# Redesigning an antibody Fv against excinuclease ABC subunit C

The target is excinuclease ABC subunit C from Bacteroidota.

Target sequence: MFSTYIIYSQTADKYYVGSSSNPEDRLKKHRNKNKGFTNQASDWEFVFQKSFEDKSHALSYEREIKSWKSRKKIEKLIVESAKISG

Starting heavy and light chains, each numbered sequentially: VH: EVQLVESGGGLVQPGGSLRLSCVASGLTGSNSLLSWVRQAPGKGLEWVSAILLPPNLIYYSDSVKGRFTISRDSSMNTLYLQMDSLRVEDTAVYFCARLLYSSPDESGPKTILADYWGQGTLVTVSS VL: QSVVTQPPSVSAAPGQKVTISCSGGSFGFGRSGVSWYQQLPGTAPKLLIYDNSQRPSGIPDRFSGSKSGTSATLDITGLQTGDEADYYCGTSEDDGVHLVFGGGTKLTVL

Here is the predicted structure of the unmutated complex.
């Protein structure tokens, strides 16, 4: 299983789009201010996840989201995917 | 079960301010879209504002934009509506409601709906 | 701007069927689903129908919905005096977050 995810930092007021077979482990790395874009903050949290059976589809979806170059479209995706457990 | 309880309504003069509260319980996720919907006496329902936290997405109807401020506390259990520069036409019962997106088909466009409602709190703006 | 239109009132006898219509607004784009709400006298609205025709748990099947083109309907069969209420349809504007309600229909059971 591979997932496309979006994380948000309130401190930076920014979104980051990624994909991983283990999103929880990636979030820990993002919060530790490793190299790259997410080094700007340590308060990253998930706001969207979508799972795929293979890596190729997850990477393709990540590329699609990044290609929008639109905060408004990312926010629309997030709000439309908001769900209550159960 | 989801329960929403509003408070803070009352009588206020035009130009005044009032803050409404909605205490939410039974929301098992941190990611609920919560809203205010109002109903003037003898009139229909009008959506007012909504908030999603995280990431802190906030939306207003044009009728209240710039005058009302929606927020949630850090526990995400309480929703607020700060109402400033109140007008007589803001007189209404204010309901707290949970919003949800859904679609008839898995791949079709999604539509917003309100699946849980509080019982409302009355705001009267009058001289 | 978009207005969602409902008849102001309908009436029928107990045991009969009534149909409440809803038209306009984003219905003309064919993209949005329709929800229906019941508001009993002195109470908050309650979701009856979502996604045009789906019933939440606990809503009896004598309430049914449909959508065709720019119009949607709520059908209520086997009318009971307890069905006397205001009924609202709802949908989204194009911005995806703007919930728009119809003007409401008062159902009287005679």

Every structure and binding outcome described here is computed rather than measured.

## Round 1: heavy Pro55Leu

Heavy Pro55, in CDR-H2, nestles against target Tyr8, Tyr15, Val47 and Ile78. What happens with leucine there?

The result is a large predicted loss, with no reliable bound structure. Proline's compact ring probably fits this hydrophobic patch and holds the loop in shape in a way leucine cannot.

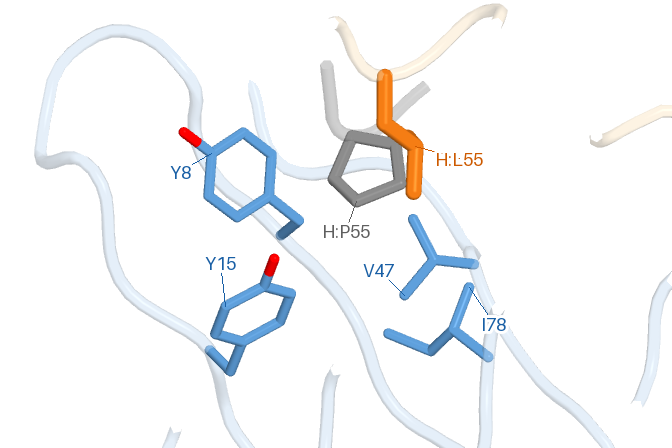
Heavy Pro55Leu, with the old side chain gray, the new one orange, and target Tyr8, Tyr15, Val47 and Ile78 blue. Throughout, dashed lines are the polar contacts of just the one model drawn; some don't hold up in repeat predictions, and the text doesn't count them.

## Round 2: heavy Leu33His

In CDR-H1, heavy Leu33 rests on target Val79. How does histidine compare?

Predicted affinity is far lower, and the antibody cannot be placed with confidence. A polar ring is likely a poor partner for valine, whose side chain offers no hydrogen bonds.

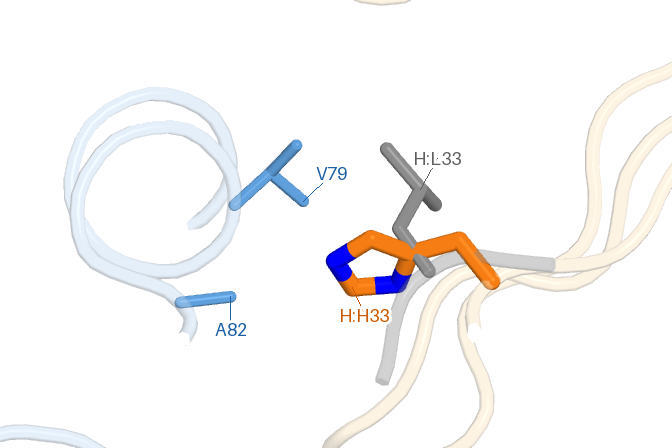
Heavy Leu33His beside target Val79 and Ala82.

## Round 3: heavy Ser32Gln + Leu52Phe

Heavy Ser32 in CDR-H1 has no consistent target contact, while heavy Leu52 in CDR-H2 lies against target Ile78, Val79 and Ala82. What does enlarging both do?

The pair is strongly disfavored by the calculation, leaving no dependable pose. Phenylalanine may crowd the target's helix, but either replacement could be responsible.

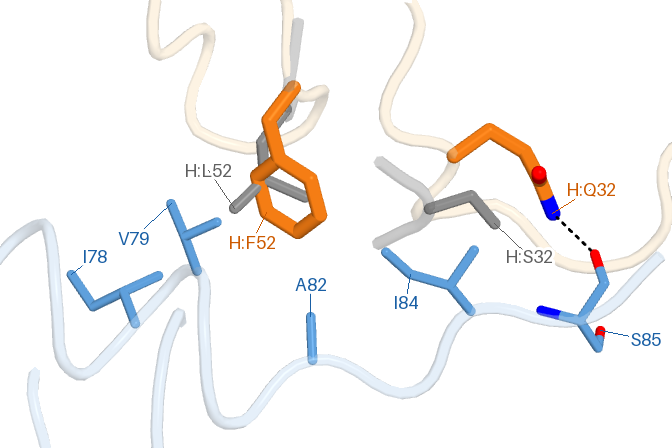
Heavy Ser32Gln + Leu52Phe with target Ile78, Val79, Ala82, Ile84 and Ser85.

## Round 4: heavy Asn31Glu

Heavy Asn31, in CDR-H1, only grazes target Val47 and Ala82. How does glutamate fare?

It brings a large predicted loss and an uncertain binding mode. Such light contacts hardly explain this, though a longer, charged side chain may be costly beside nonpolar residues.

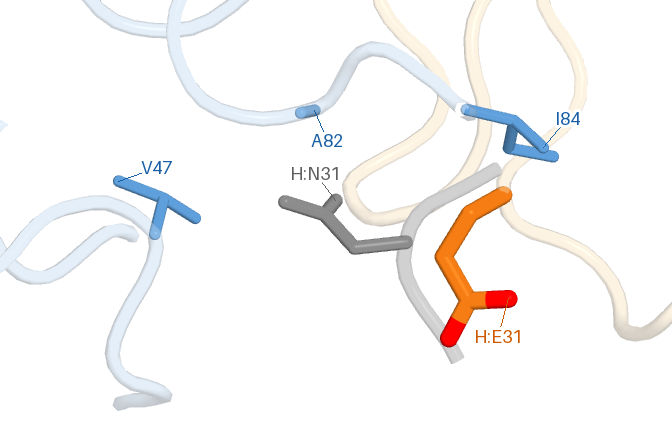
Heavy Asn31Glu near target Val47, Ala82 and Ile84.

## Round 5: heavy Leu52Asp

What if heavy Leu52, which covers target Ile78, Val79 and Ala82, becomes aspartate?

Predicted affinity is much lower, and no convincing complex emerges. The likely cost is trading hydrophobic packing for a charge that must shed water without finding a partner.

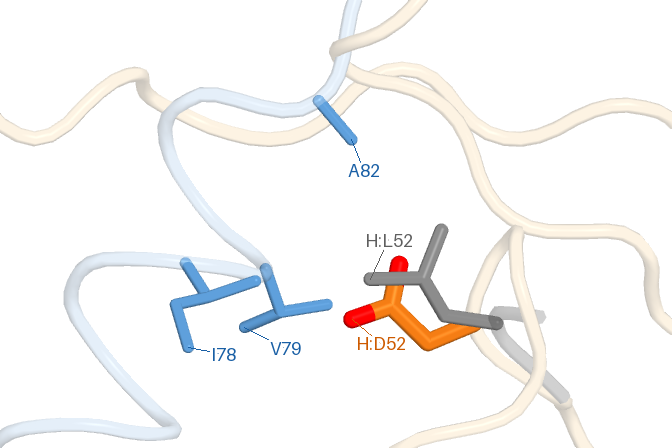
Heavy Leu52Asp, laid onto the earlier design's pose, with target Ile78, Val79 and Ala82.

## Round 6: heavy Arg98Trp

At the base of CDR-H3, heavy Arg98 leans on target Ile84. What does tryptophan do here?

It is disfavored by the calculation, and its contacts cannot be read reliably. The rigid ring may fit less easily than arginine's flexible chain.

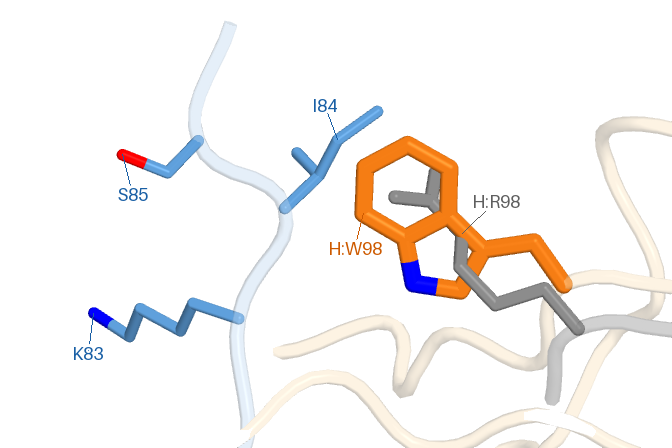
Heavy Arg98Trp with target Lys83, Ile84 and Ser85.

## Round 7: heavy Tyr101Val

Heavy Tyr101, in CDR-H3, lies across target Val79 and Glu80. What follows from shrinking it to valine?

Predicted affinity is essentially unchanged, so the parent sequence stays. Valine still meets target Glu80, but both it and heavy Leu33 lose touch with target Val79. The aromatic ring appears dispensable in this background.

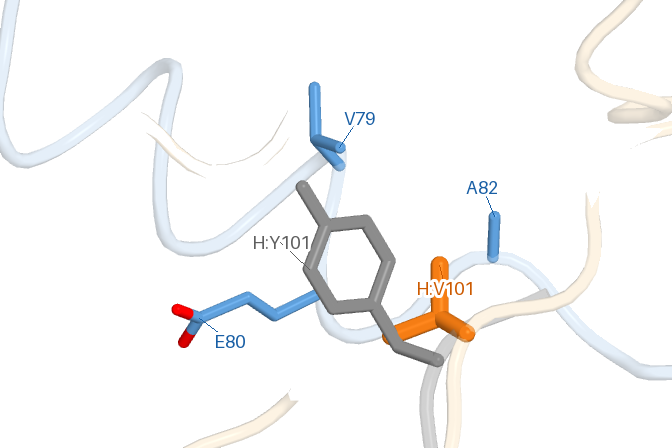
Heavy Tyr101Val beside target Val79, Glu80 and Ala82.

## Round 8: heavy Leu27Ile + Tyr101Gly

Heavy Leu27 in CDR-H1 makes no lasting target contact. What if it becomes isoleucine while heavy Tyr101 gives up the side chain that touches target Val79 and Glu80?

The calculation is about neutral, and the starting design remains the parent sequence. Heavy Ile27 stays out of the interface, while heavy Gly101 forms a backbone-to-backbone hydrogen bond with target Ala82. Heavy Tyr59 takes over from heavy Leu33 on target Val79, and heavy Glu106 gains a salt bridge to target Lys50. These contacts may offset the missing ring.

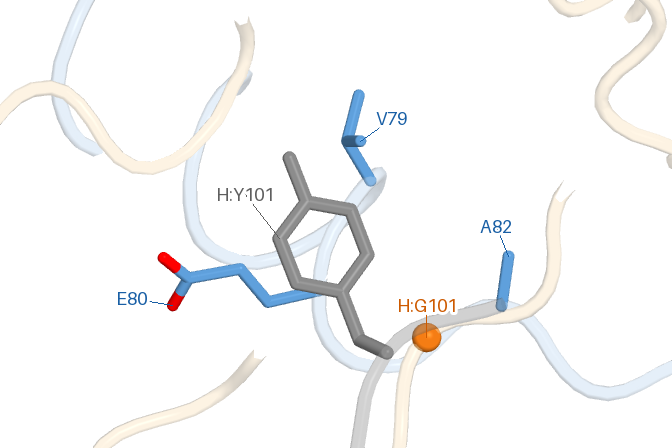
Heavy Tyr101Gly with target Val79, Glu80 and Ala82.

## Round 9: light Gly96Asp

Light Gly96, in CDR-L3, has no persistent contact with the target. Does aspartate make a difference?

It gives a predicted gain and enters the parent sequence. Light Asp96 has no persistent contact either, so direct interactions do not explain the result. It might stiffen the loop or add longer-range attraction to target Lys76.

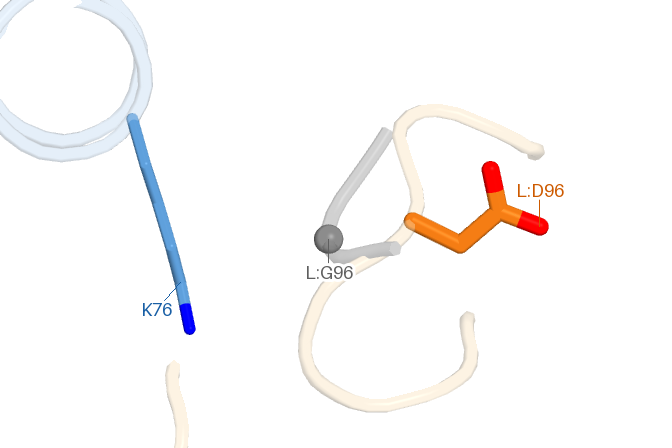
Light Gly96Asp with target Lys76.

## Round 10: heavy Leu100Asn

Heavy Leu100, in CDR-H3, presses against target Ile84. How does asparagine, similar in size but polar, compare?

Predicted affinity is lower, and leucine stays. Asparagine still reaches target Ile84, but its amide is probably a poorer match for that hydrocarbon side chain.

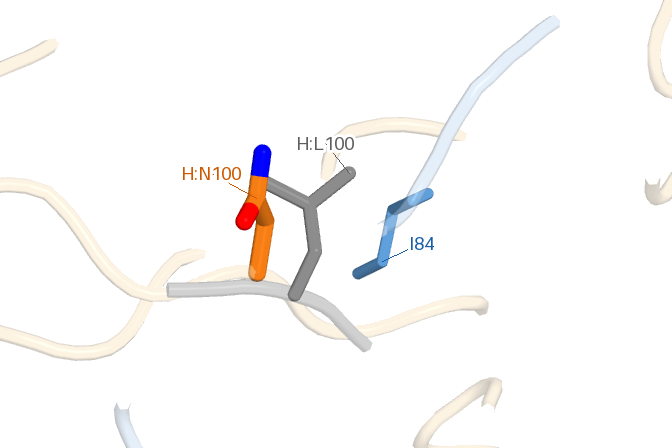
Heavy Leu100Asn against target Ile84.

## Round 11: heavy Leu53Tyr + Leu100Ala

Heavy Leu53 in CDR-H2 just brushes target Gln10, and heavy Leu100 sits on target Ile84. What happens when the first grows and the second shrinks?

The pair is favored by the calculation, and both replacements are carried forward. In a shifted pose, heavy Tyr53 rests on target Gln10 and heavy Ala100 meets target Lys83 and Ile84. Heavy Tyr101 gains a backbone hydrogen bond to target Ala82, and heavy Leu113 reaches target Ile84.

In exchange, heavy Leu52, Pro55 and Arg98 release target Ala82, Ile78 and Ile84, respectively, and heavy Lys110 nears the similarly charged target Lys83. Tyrosine's broad ring may engage the glutamine while the small, nonpolar alanine lets CDR-H3 settle closer, but their effects cannot be separated.

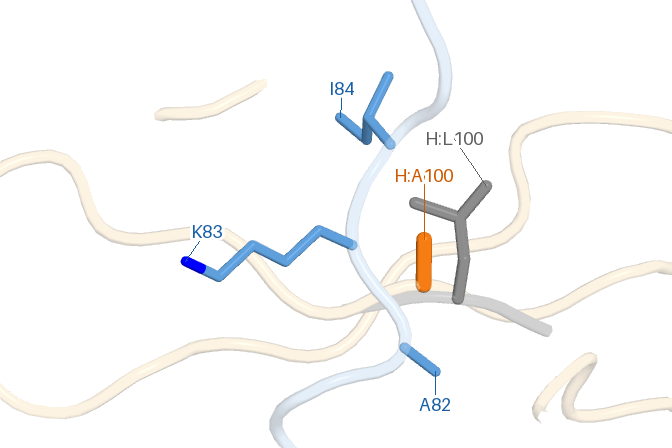
Heavy Leu100Ala with target Ala82, Lys83 and Ile84.

## Round 12: heavy Tyr59Met + Ala100Thr

Heavy Tyr59 in CDR-H2 touches target Val79, and heavy Ala100 touches target Lys83 and Ile84. How do methionine and threonine fare?

Together they cause a large predicted loss. The pose moves, putting heavy Met59 on target Glu75 and leaving heavy Thr100 skimming target Ile84, Ser85 and Gly86. Among other changes, heavy Leu33 trades target Val79 for Ile84, heavy Leu52 trades target Ile78 for Ala82, and heavy Tyr53 leaves target Gln10. The branched, polar threonine, the missing aromatic ring, or both may be the cause.

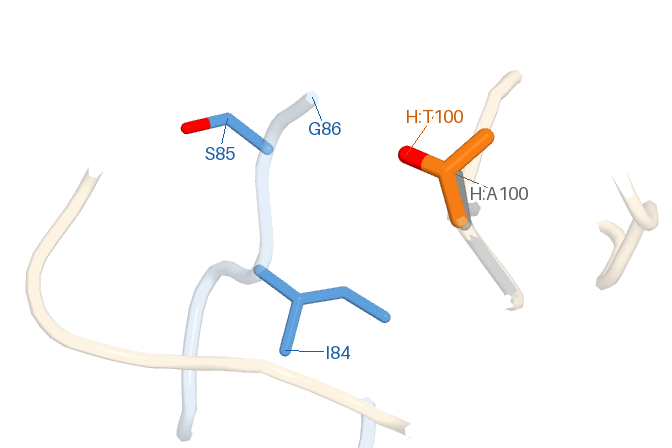
Heavy Ala100Thr with target Ile84, Ser85 and Gly86, the old binder laid onto the new pose.

## Round 13: heavy Asn56Lys

Heavy Asn56, in CDR-H2, makes glancing contact with target Gln10. What does lysine bring?

Predicted affinity is lower. Lysine finds no stable partner, and target Gln10 loses both its packing with heavy Tyr53 and its hydrogen bond to the heavy Pro55 backbone. Heavy Lys110 also moves away from target Lys83. Asparagine may help shape the turn that presents its neighbors to the target.

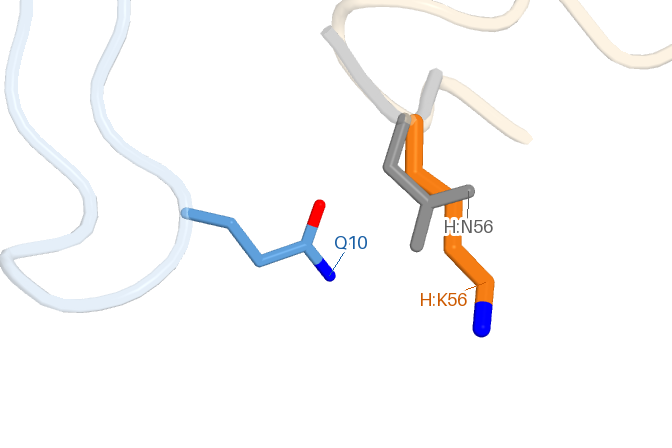
Heavy Asn56Lys near target Gln10.

## Round 14: heavy Tyr101Lys

Heavy Tyr101 now combines packing on target Val79 and Glu80 with a backbone hydrogen bond to target Ala82. What if it becomes lysine?

This replacement is strongly disfavored by the calculation. Lysine retains target Glu80 and bonds backbone to backbone with target Ala82 and Ile84. However, it and heavy Leu33 lose target Val79, heavy Tyr53 and Pro55 lose target Gln10, and light Asp95 approaches the negative target Glu80. Since valine and glycine are tolerated in the starting background, the cost may reflect the added charge or a greater reliance on tyrosine in the shifted pose.

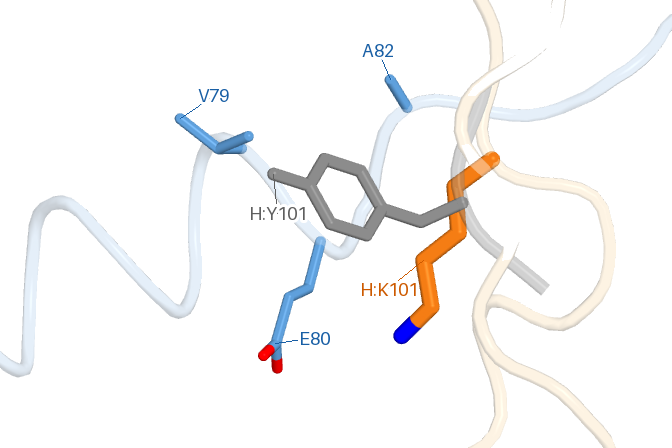
Heavy Tyr101Lys beside target Val79, Glu80 and Ala82.

## Round 15: heavy Tyr101Leu

How does uncharged leucine handle heavy Tyr101's contacts with target Val79, Glu80 and Ala82?

A large predicted loss follows, so tyrosine stays. Leucine touches target Val79 and Glu80, but in a different pose that lacks the backbone bond to target Ala82. Charge alone therefore cannot explain this position's sensitivity, and the current parent sequence seems to depend on tyrosine more than the starting design does.

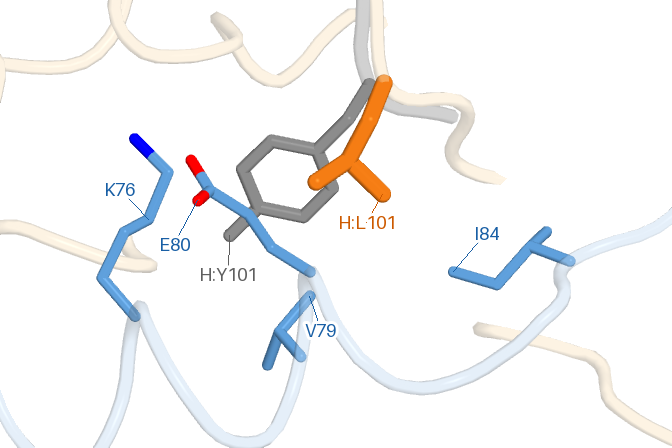
Heavy Tyr101Leu with target Lys76, Val79, Glu80 and Ile84, the old binder laid onto the new pose.

## Round 16: heavy Asp115Glu

Heavy Asp115, in CDR-H3, only just reaches target Ile84 and Ser85. What does lengthening it by one carbon do?

Predicted affinity is higher, and the replacement is kept. Glutamate lies against both residues and hydrogen-bonds to the backbone and side chain of target Ser85. Heavy Arg98 gains a hydrogen bond to the backbone of target Lys83, while heavy Ala100 loses contact with that residue. The extra reach probably brings the same acidic group into bonding range.

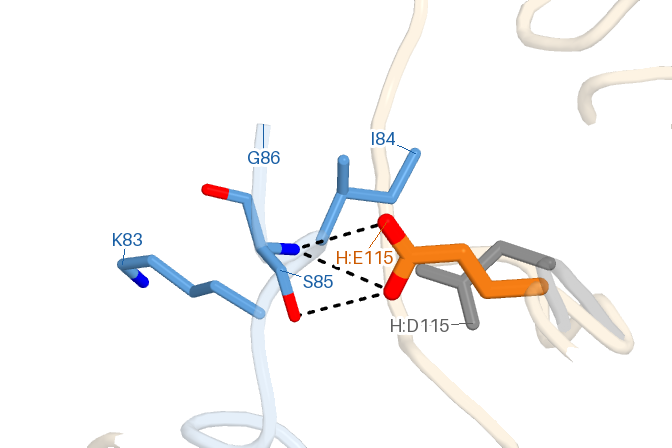
Heavy Asp115Glu with target Lys83, Ile84, Ser85 and Gly86.

## The resulting design

The best design carries light Gly96Asp and heavy Leu53Tyr + Leu100Ala + Asp115Glu. Its predicted affinity is far higher than the starting design's, and its interface is modelled with confidence.

Final sequence: VH: EVQLVESGGGLVQPGGSLRLSCVASGLTGSNSLLSWVRQAPGKGLEWVSAILYPPNLIYYSDSVKGRFTISRDSSMNTLYLQMDSLRVEDTAVYFCARLAYSSPDESGPKTILAEYWGQGTLVTVSS VL: QSVVTQPPSVSAAPGQKVTISCSGGSFGFGRSGVSWYQQLPGTAPKLLIYDNSQRPSGIPDRFSGSKSGTSATLDITGLQTGDEADYYCGTSEDDDVHLVFGGGTKLTVL

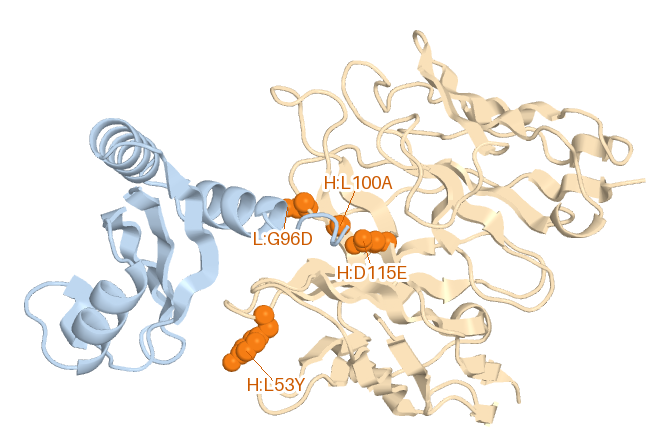
The whole final complex, with the target pale blue, the binder pale orange and the side chains that differ from the start as orange spheres.

## What this target wants from a binder

The predictions favor a closely fitted hydrophobic center. Heavy Pro55 supplies a compact ring for target Tyr8, Tyr15 and Val47, while heavy Leu33, Leu52, Tyr59 and Tyr101 and light Val97 surround target Val79. In the final pose, tyrosine appears to suit heavy position 101, whose backbone also bonds to target Ala82.

Around that center, they favor a glutamate at heavy 115 long enough to reach target Ser85, and the combination of tyrosine at heavy 53 on target Gln10 with alanine at heavy 100 on target Ile84. Aspartate is preferred to glycine at light 96, next to the salt bridge between light Asp95 and target Lys76.

The predictions argue against polar or charged replacements facing nonpolar target surface, as at heavy 31, 33, 52 and 100, and against lysine at heavy 56 or 101. Hydrophobicity alone is not enough, either: leucine at heavy 55 or 101 and tryptophan at heavy 98 all lower predicted affinity, which suggests that shape matters too.